Target, the bacterial transcriptional antiterminator Rof: MKSDYVPIACLLHEQFEYAVLKRAWLELVWRDEMGLELHGKVRPTDVYTQAGAEYLQGVTESDERVKIRLDLIGEARWGDSGEAFEGWDRPACRKPDSQD

Starting binder, a nanobody numbered sequentially along its chain: QVQLQESGGGLVQAGGSLTLSCAVSGLTSSIQAMGWFRQAPGKEREFVAAIRWRTGSTYYTDSVKGRFTISRDNAKNTVFLQMNSLKPEDTAVYYCAAIPPSRIYAIRDASYYDYWGQGTQVTVSS

Predicted structure:
């Protein structure tokens, strides 16, 4: 499962990081690792890397904890405005340290 | 107490049409989605159609696409299923169901629906 992680676009990653910073609620559509499509309103609490994959950690309005692999998120919208995240078709982030 | 009430079932000839409706009463807040499931004798209950309440996005099982249309009345927490071009294999008890607020859910999976109606029989004769 983790060996098949595909890094997401920089702009998407930045929007998830920003959502954590602002304690924003997101409306998400994602797949679990069995392929089941899930829907939910989630407040992200962290974005982190573990074993070669990137994850969104968050909570639901009923305080249920969720952990979602970033490359399995298919839709994200800001809960207050309903506006969709940008950048779904952009290239993945490039690490600047390979050039430094 | 949340209750769902289906209506509109009955007997119809193949190629005919029916409209099912489902009203929600006793609701405390907004629902996340409403859907229709059906169960033929001796078979497992299967997903038919659903609508996300906030967005109006609709979802259908493949066998009913183009024939069935789910819609809602935003003011009354009521959902409709327009069934056209009915076939004998559509014969089943049809159940309305709803997903409560503040929940992660899979819209096509019956196990995520907490509220269910009593069901209405749809019989399509050949």
């Amino acid at each position: 499962m983790k060996s098949d992680y595909v890094p997401i676009a920089c702009l998407l990653h930045e929007q998830f990081e920003y959502a954590v910073l602002k304690r924003a609620w997101l409306e998400l559509v994602w797949r679990d690792e069995m392929g089941l499509e899930l829907h939910g309103k989630v407040r992200p609490t962290d974005v982190y890397t573990q074993a070669g994959a990137e994850y969104l950690q968050g909570v639901t309005e009923s305080d249920e904890r969720v952990k979602i692999r970033l490359d399995l998120i298919g839709e994200a919208r800001w809960g207050d405005s309903g506006e969709a995240f940008e950048g779904w078709d952009r290239p993945a982030c490039r690490k600047p340290d390979s050039q430094d | 107490q949340v209750q769902l009430q289906e209506s509109g079932g009955g007997l119809v000839q193949a190629g005919g049409s029916l409209t099912l409706s489902c009203a929600v009463s006793g609701l405390t807040s907004s629902i996340q989605a409403m859907g229709w499931f059906r169960q033929a004798p001796g078979k497992e209950r299967e997903f038919v159609a659903a609508i996300r309440w906030r967005t109006g996005s609709t979802y259908y099982t493949d066998s009913v696409k183009g024939r069935f249309t789910i819609s809602r009345d935003n003011a009354k927490n009521t959902v409709f299923l327009q069934m056209n071009s009915l076939k004998p294999e559509d014969t089943a008890v049809y159940y309305c169901a709803a997903i409560p607020p503040s929940r992660i859910y899979a819209i096509r999976d019956a196990s995520y629906y907490d509220y269910w109606g009593q069901g209405t029989q749809v019989t399509v004769s050949s």

The site on Rof spans strand residues, including Glu27, Trp30, Leu36 to Gly40, Thr60, Val66, Glu75 and Arg77, and loops carrying Glu61, Ser62 and Gly79 to Gly82. All structures and outcomes here are computed, not measured. Each mutant is compared with the parent, the best design so far.

Problem. The binder's Tyr105, in CDR3, lies against Rof's His39, and their backbones hydrogen-bond. Would Y105K be a predicted gain or loss for binding?

Solution. A large loss, with no reliable placement of the binder. Lysine probably cannot replace a flat ring against histidine.

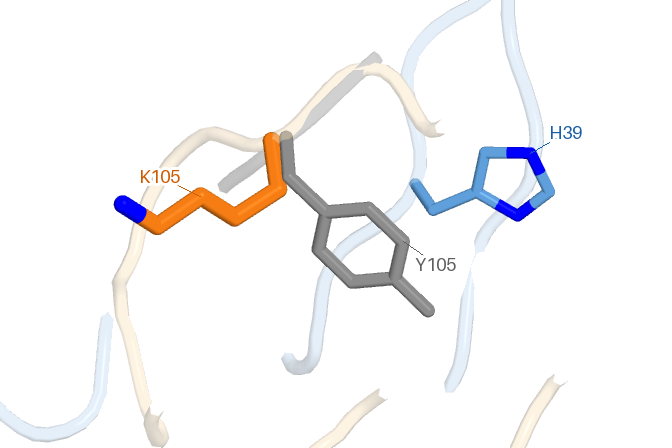
Y105K laid onto the parent's pose near His39, with the old side chain gray, the new orange and target residues blue. In every panel, a dashed line is a polar contact in that particular model; only those that persist from model to model count as bonds in the text.

Problem. Ile99, in CDR3, has no steady contact with Rof. Would I99L help or hurt the modelled interaction?

Solution. It hurts badly, leaving the pose uncertain. Contacts do not explain this; isoleucine may support the loop's shape.

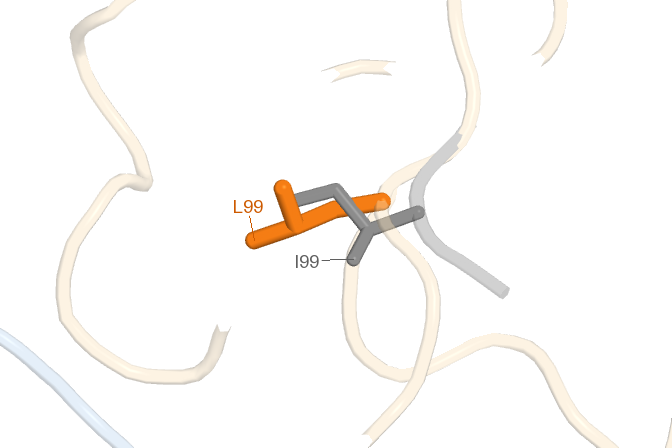
I99L laid onto the parent's pose, with no target residue close enough to draw.

Problem. Arg54, in CDR2, rests on Rof's Glu27, forms a salt bridge with it and hydrogen-bonds to the Gly79 backbone. Might the R54K mutant be expected to bind more poorly?

Solution. Yes, and its position becomes unclear. Lysine keeps the charge but may be unable to bridge both partners.

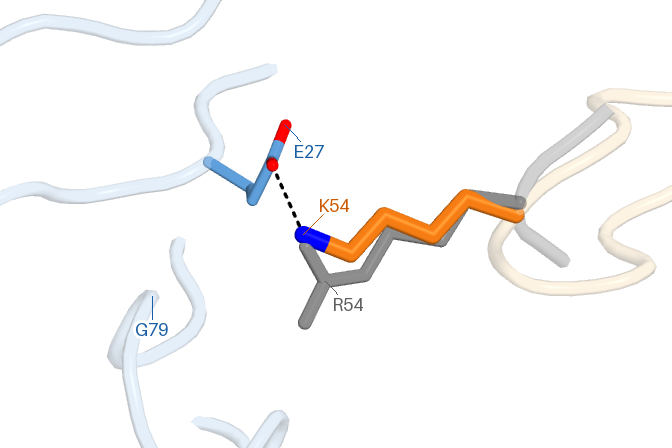
R54K with the target's Glu27 and Gly79.

Problem. Ile107, in CDR3, only grazes Rof's His39. Could I107D give a tighter predicted hold?

Solution. No, a much looser one, without a dependable pose. Aspartate may be repelled by Rof's nearby Glu37, or may unsettle the loop.

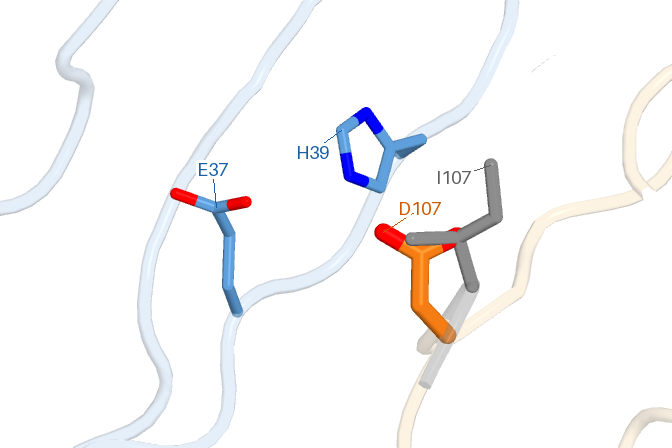
I107D with the target's Glu37 and His39.

Problem. Would Y105M, replacing the ring against Rof's His39 with methionine, be a computed gain or loss?

Solution. A large loss, and the binder finds no settled position. Hydrophobicity alone apparently cannot stand in for tyrosine.

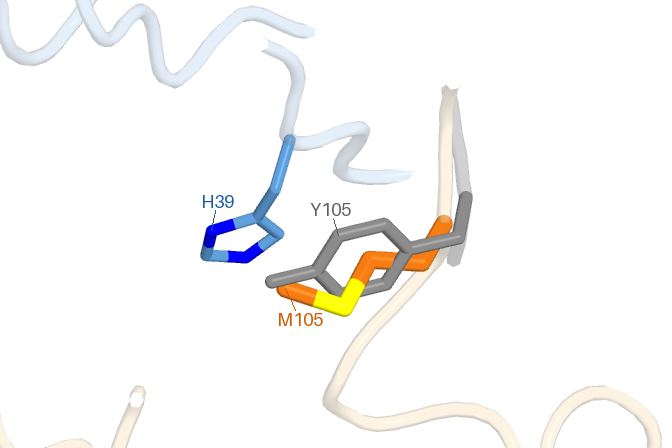
Y105M with the target's His39.

Problem. Ile104, in CDR3, nestles among Rof's Trp30, Leu38, Thr60 and Val66. Would I104L help or hurt predicted binding?

Solution. It hurts, and the pose is doubtful. Leucine is the same size but branches differently, suggesting that this patch is sensitive to shape.

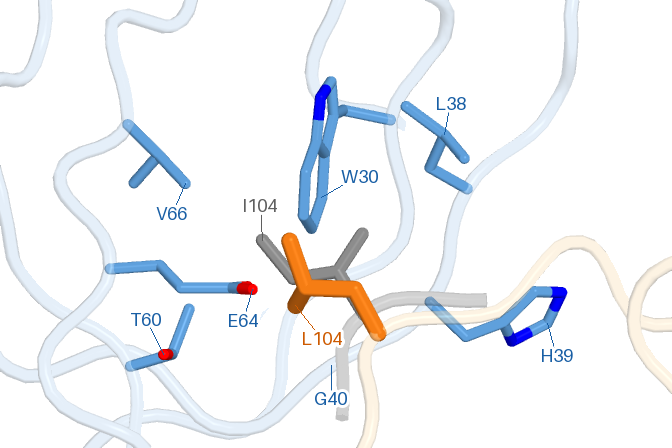
I104L with target residues including Trp30, Leu38, Thr60 and Val66.

Problem. Might I104S, putting serine into that same patch, be expected to weaken binding?

Solution. Yes, greatly, with no trustworthy pose. Small, polar serine presumably gives up the hydrophobic burial that leucine could partly supply.

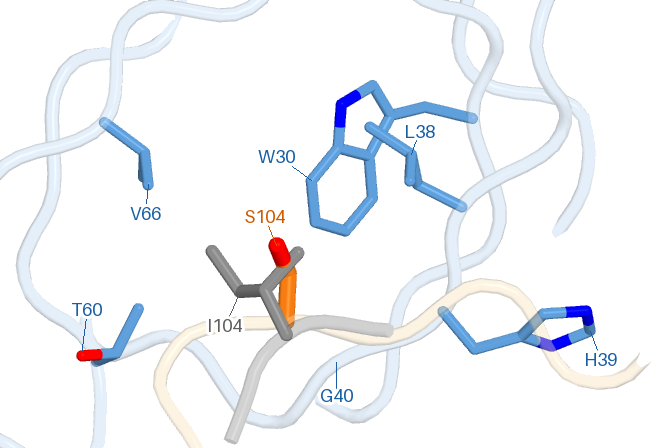
I104S with target residues including Trp30, Leu38, Thr60 and Val66.

Problem. Tyr59, in CDR2, brushes Rof's Glu37 and His39. Could Y59T tighten the modelled hold?

Solution. No, it loosens, and the placement is unsure. Threonine is probably too short to help cover His39.

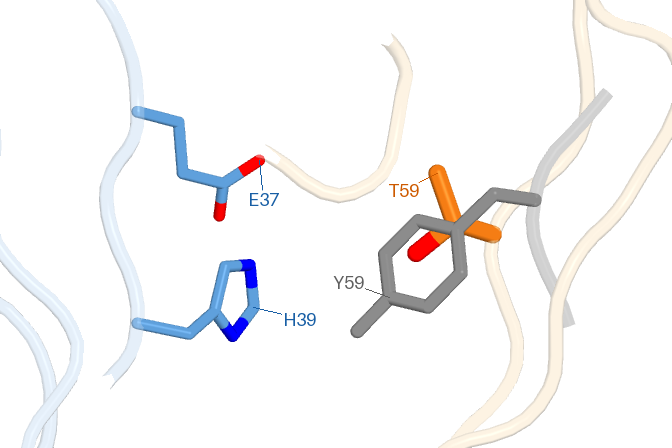
Y59T with the target's Glu37 and His39.

Problem. Ala106, in CDR3, sits against Rof's Leu36. Would A106M be a predicted gain or loss?

Solution. Neither one. Methionine reaches Leu38 as well as Leu36, so there seems to be room but little to earn. The parent remains the starting design.

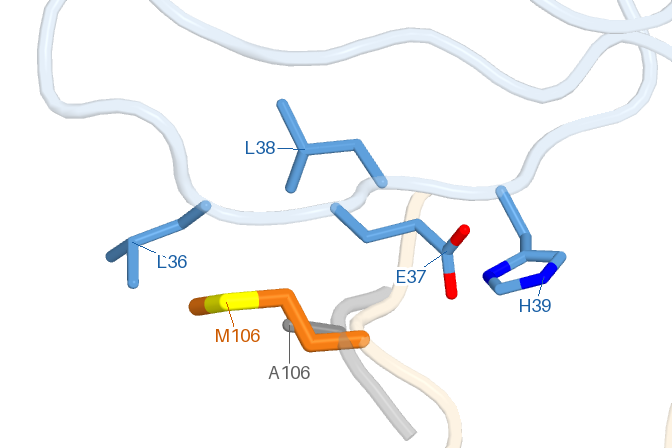
A106M with the target's Leu36, Glu37, Leu38 and His39.

Problem. Thr55, in CDR2, makes no lasting contact with Rof. Would T55Y help or hurt the computed interaction?

Solution. It helps greatly, and this mutant becomes the parent. Tyr55 hydrogen-bonds to Rof's Glu27 and lies against Glu27, Arg77 and Gly82, while the binder's Arg54 gains a bond to the Asp80 backbone.

These additions apparently outweigh the costs. The binder's Arg52 nears the like-charged Arg77, and its Arg52, Arg54 and Ile104 lose packing against His39, Glu27 and Val66, respectively.

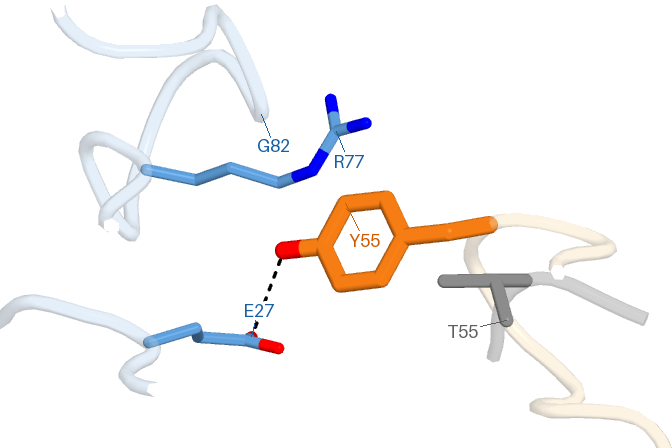
T55Y with the target's Glu27, Arg77 and Gly82.

Problem. Tyr55 now touches Rof's Glu27, Arg77 and Gly82. Might the Y55D mutant be expected to bind more poorly?

Solution. Yes, far more poorly. Asp55 sits near Rof's negative Glu75, while the binder's Arg54 approaches the positive Arg77 and loses its bonds to Gly79 and Asp80. Repulsion probably compounds the loss of the ring.

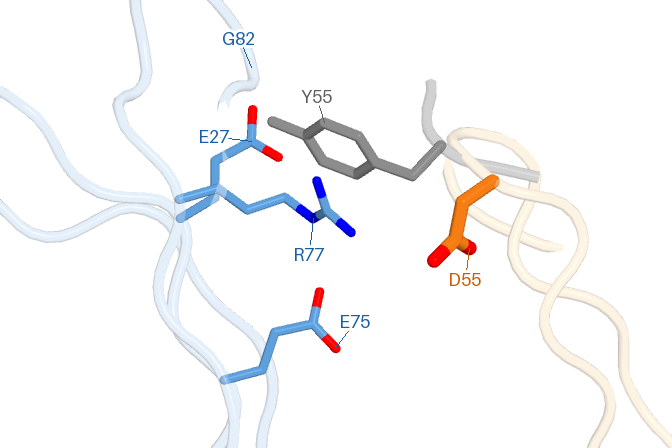
Y55D with the target's Glu27, Glu75, Arg77 and Gly82.

Problem. Tyr105 still lies against Rof's His39, their backbones paired. Could Y105R give a tighter predicted hold?

Solution. No, a far looser one, with an unresolved pose. Lysine, methionine and arginine can all offer the same backbone bond, so the aromatic side chain is probably what matters.

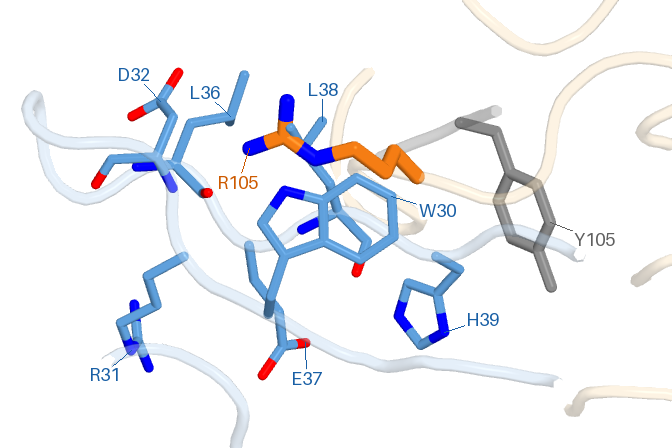
Y105R laid onto the parent's pose, with target residues including Trp30, Leu38 and His39.

Problem. Ser102, in CDR3, hydrogen-bonds to Rof's Glu61. Would S102G be a modelled gain or loss?

Solution. A gain, and it is carried forward alongside T55Y. Gly102 gives up Glu61 but hydrogen-bonds through its backbone to Rof's Ser62, and the binder's Ile104 regains Val66. Glycine's flexibility may let the loop settle closer.

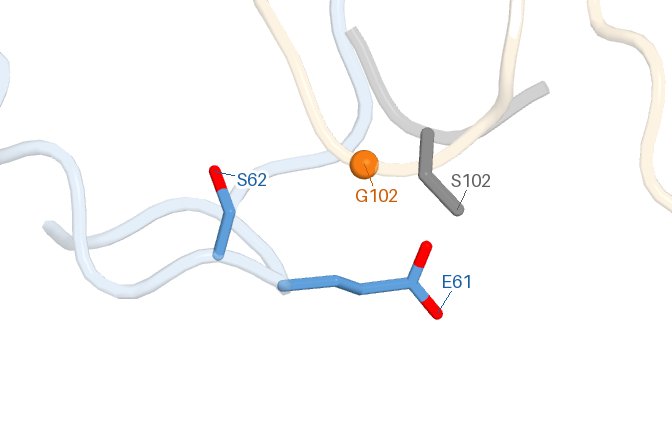
S102G with the target's Glu61 and Ser62.

Problem. Ala110, in CDR3, has no regular partner on Rof. Would A110S help or hurt predicted binding?

Solution. Neither, really, so the parent stays. Serine finds no steady partner either, which likely explains the indifference.

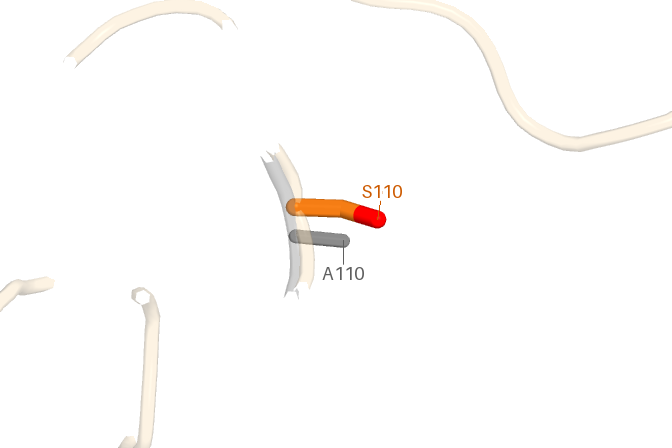
A110S, with no target residue close enough to draw.

Problem. In the current parent, Arg54 forms a salt bridge with Rof's Glu27 and bonds to the Gly79 and Asp80 backbones. Might R54K be expected to weaken binding here?

Solution. Yes, poorer binding is expected. Lysine keeps only the Gly79 bond. Arginine's broad guanidinium group seems necessary to engage these partners together.

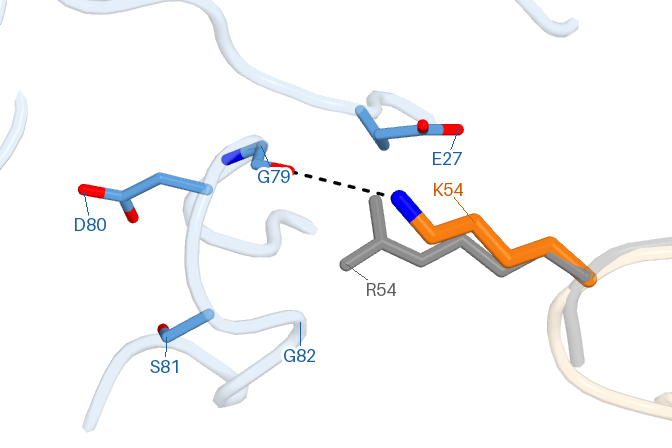
R54K with the target's Glu27 and Gly79 to Gly82.

Problem. Gln32, in CDR1, makes no consistent contact with Rof. Could Q32L tighten the computed hold?

Solution. No, it stays similar, and the mutation is not kept. Leucine also finds no steady contact, and the binder's Gly102 loses one of its bonds to Ser62 at little apparent cost.

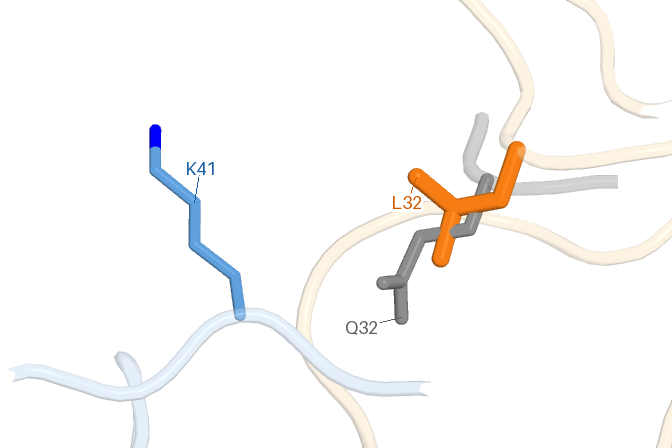
Q32L with the target's Lys41.

The best design carries T55Y and S102G. It is predicted to bind far better than the starting nanobody, and its interface is modelled with confidence.

Final sequence: QVQLQESGGGLVQAGGSLTLSCAVSGLTSSIQAMGWFRQAPGKEREFVAAIRWRYGSTYYTDSVKGRFTISRDNAKNTVFLQMNSLKPEDTAVYYCAAIPPGRIYAIRDASYYDYWGQGTQVTVSS

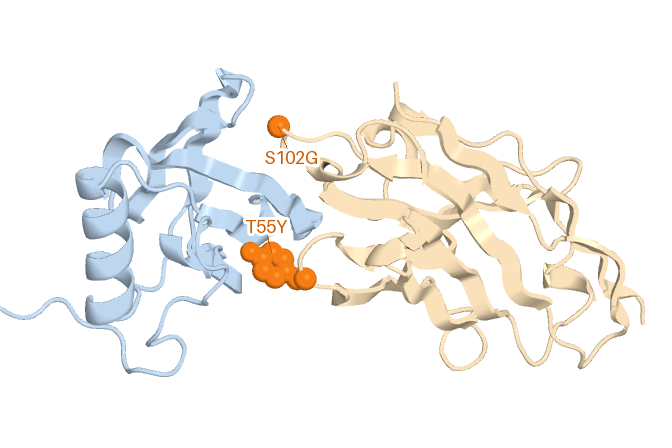
The final complex, with the target pale blue, the binder pale orange and the side chains that differ from the start as orange spheres.

Against Rof, the predictions favor a binder anchored by CDR2 and CDR3. In CDR2, they favor arginine at 54 to link the target's Glu27 with its Gly79 and Asp80 backbones, and tyrosine at 55 to cover Glu27, Arg77 and Gly82. Tyr59 and Arg52 rest against the target's His39 in the final model, and Arg52 also forms a salt bridge with Glu75, though it is never varied.

In CDR3, they favor glycine at 102 for backbone bonding to the target's Ser62, isoleucine at 104 for the patch around Trp30 and Leu38, and tyrosine at 105 against His39. The binder's positions 32, 106 and 110 tolerate the mutations tried.

The predictions argue against aspartate at 55 or 107, flexible chains in place of Tyr105, and a shorter side chain at 59 or 104. Even the conservative I99L, I104L and R54K lower predicted binding, so matching size or charge is not enough at those positions.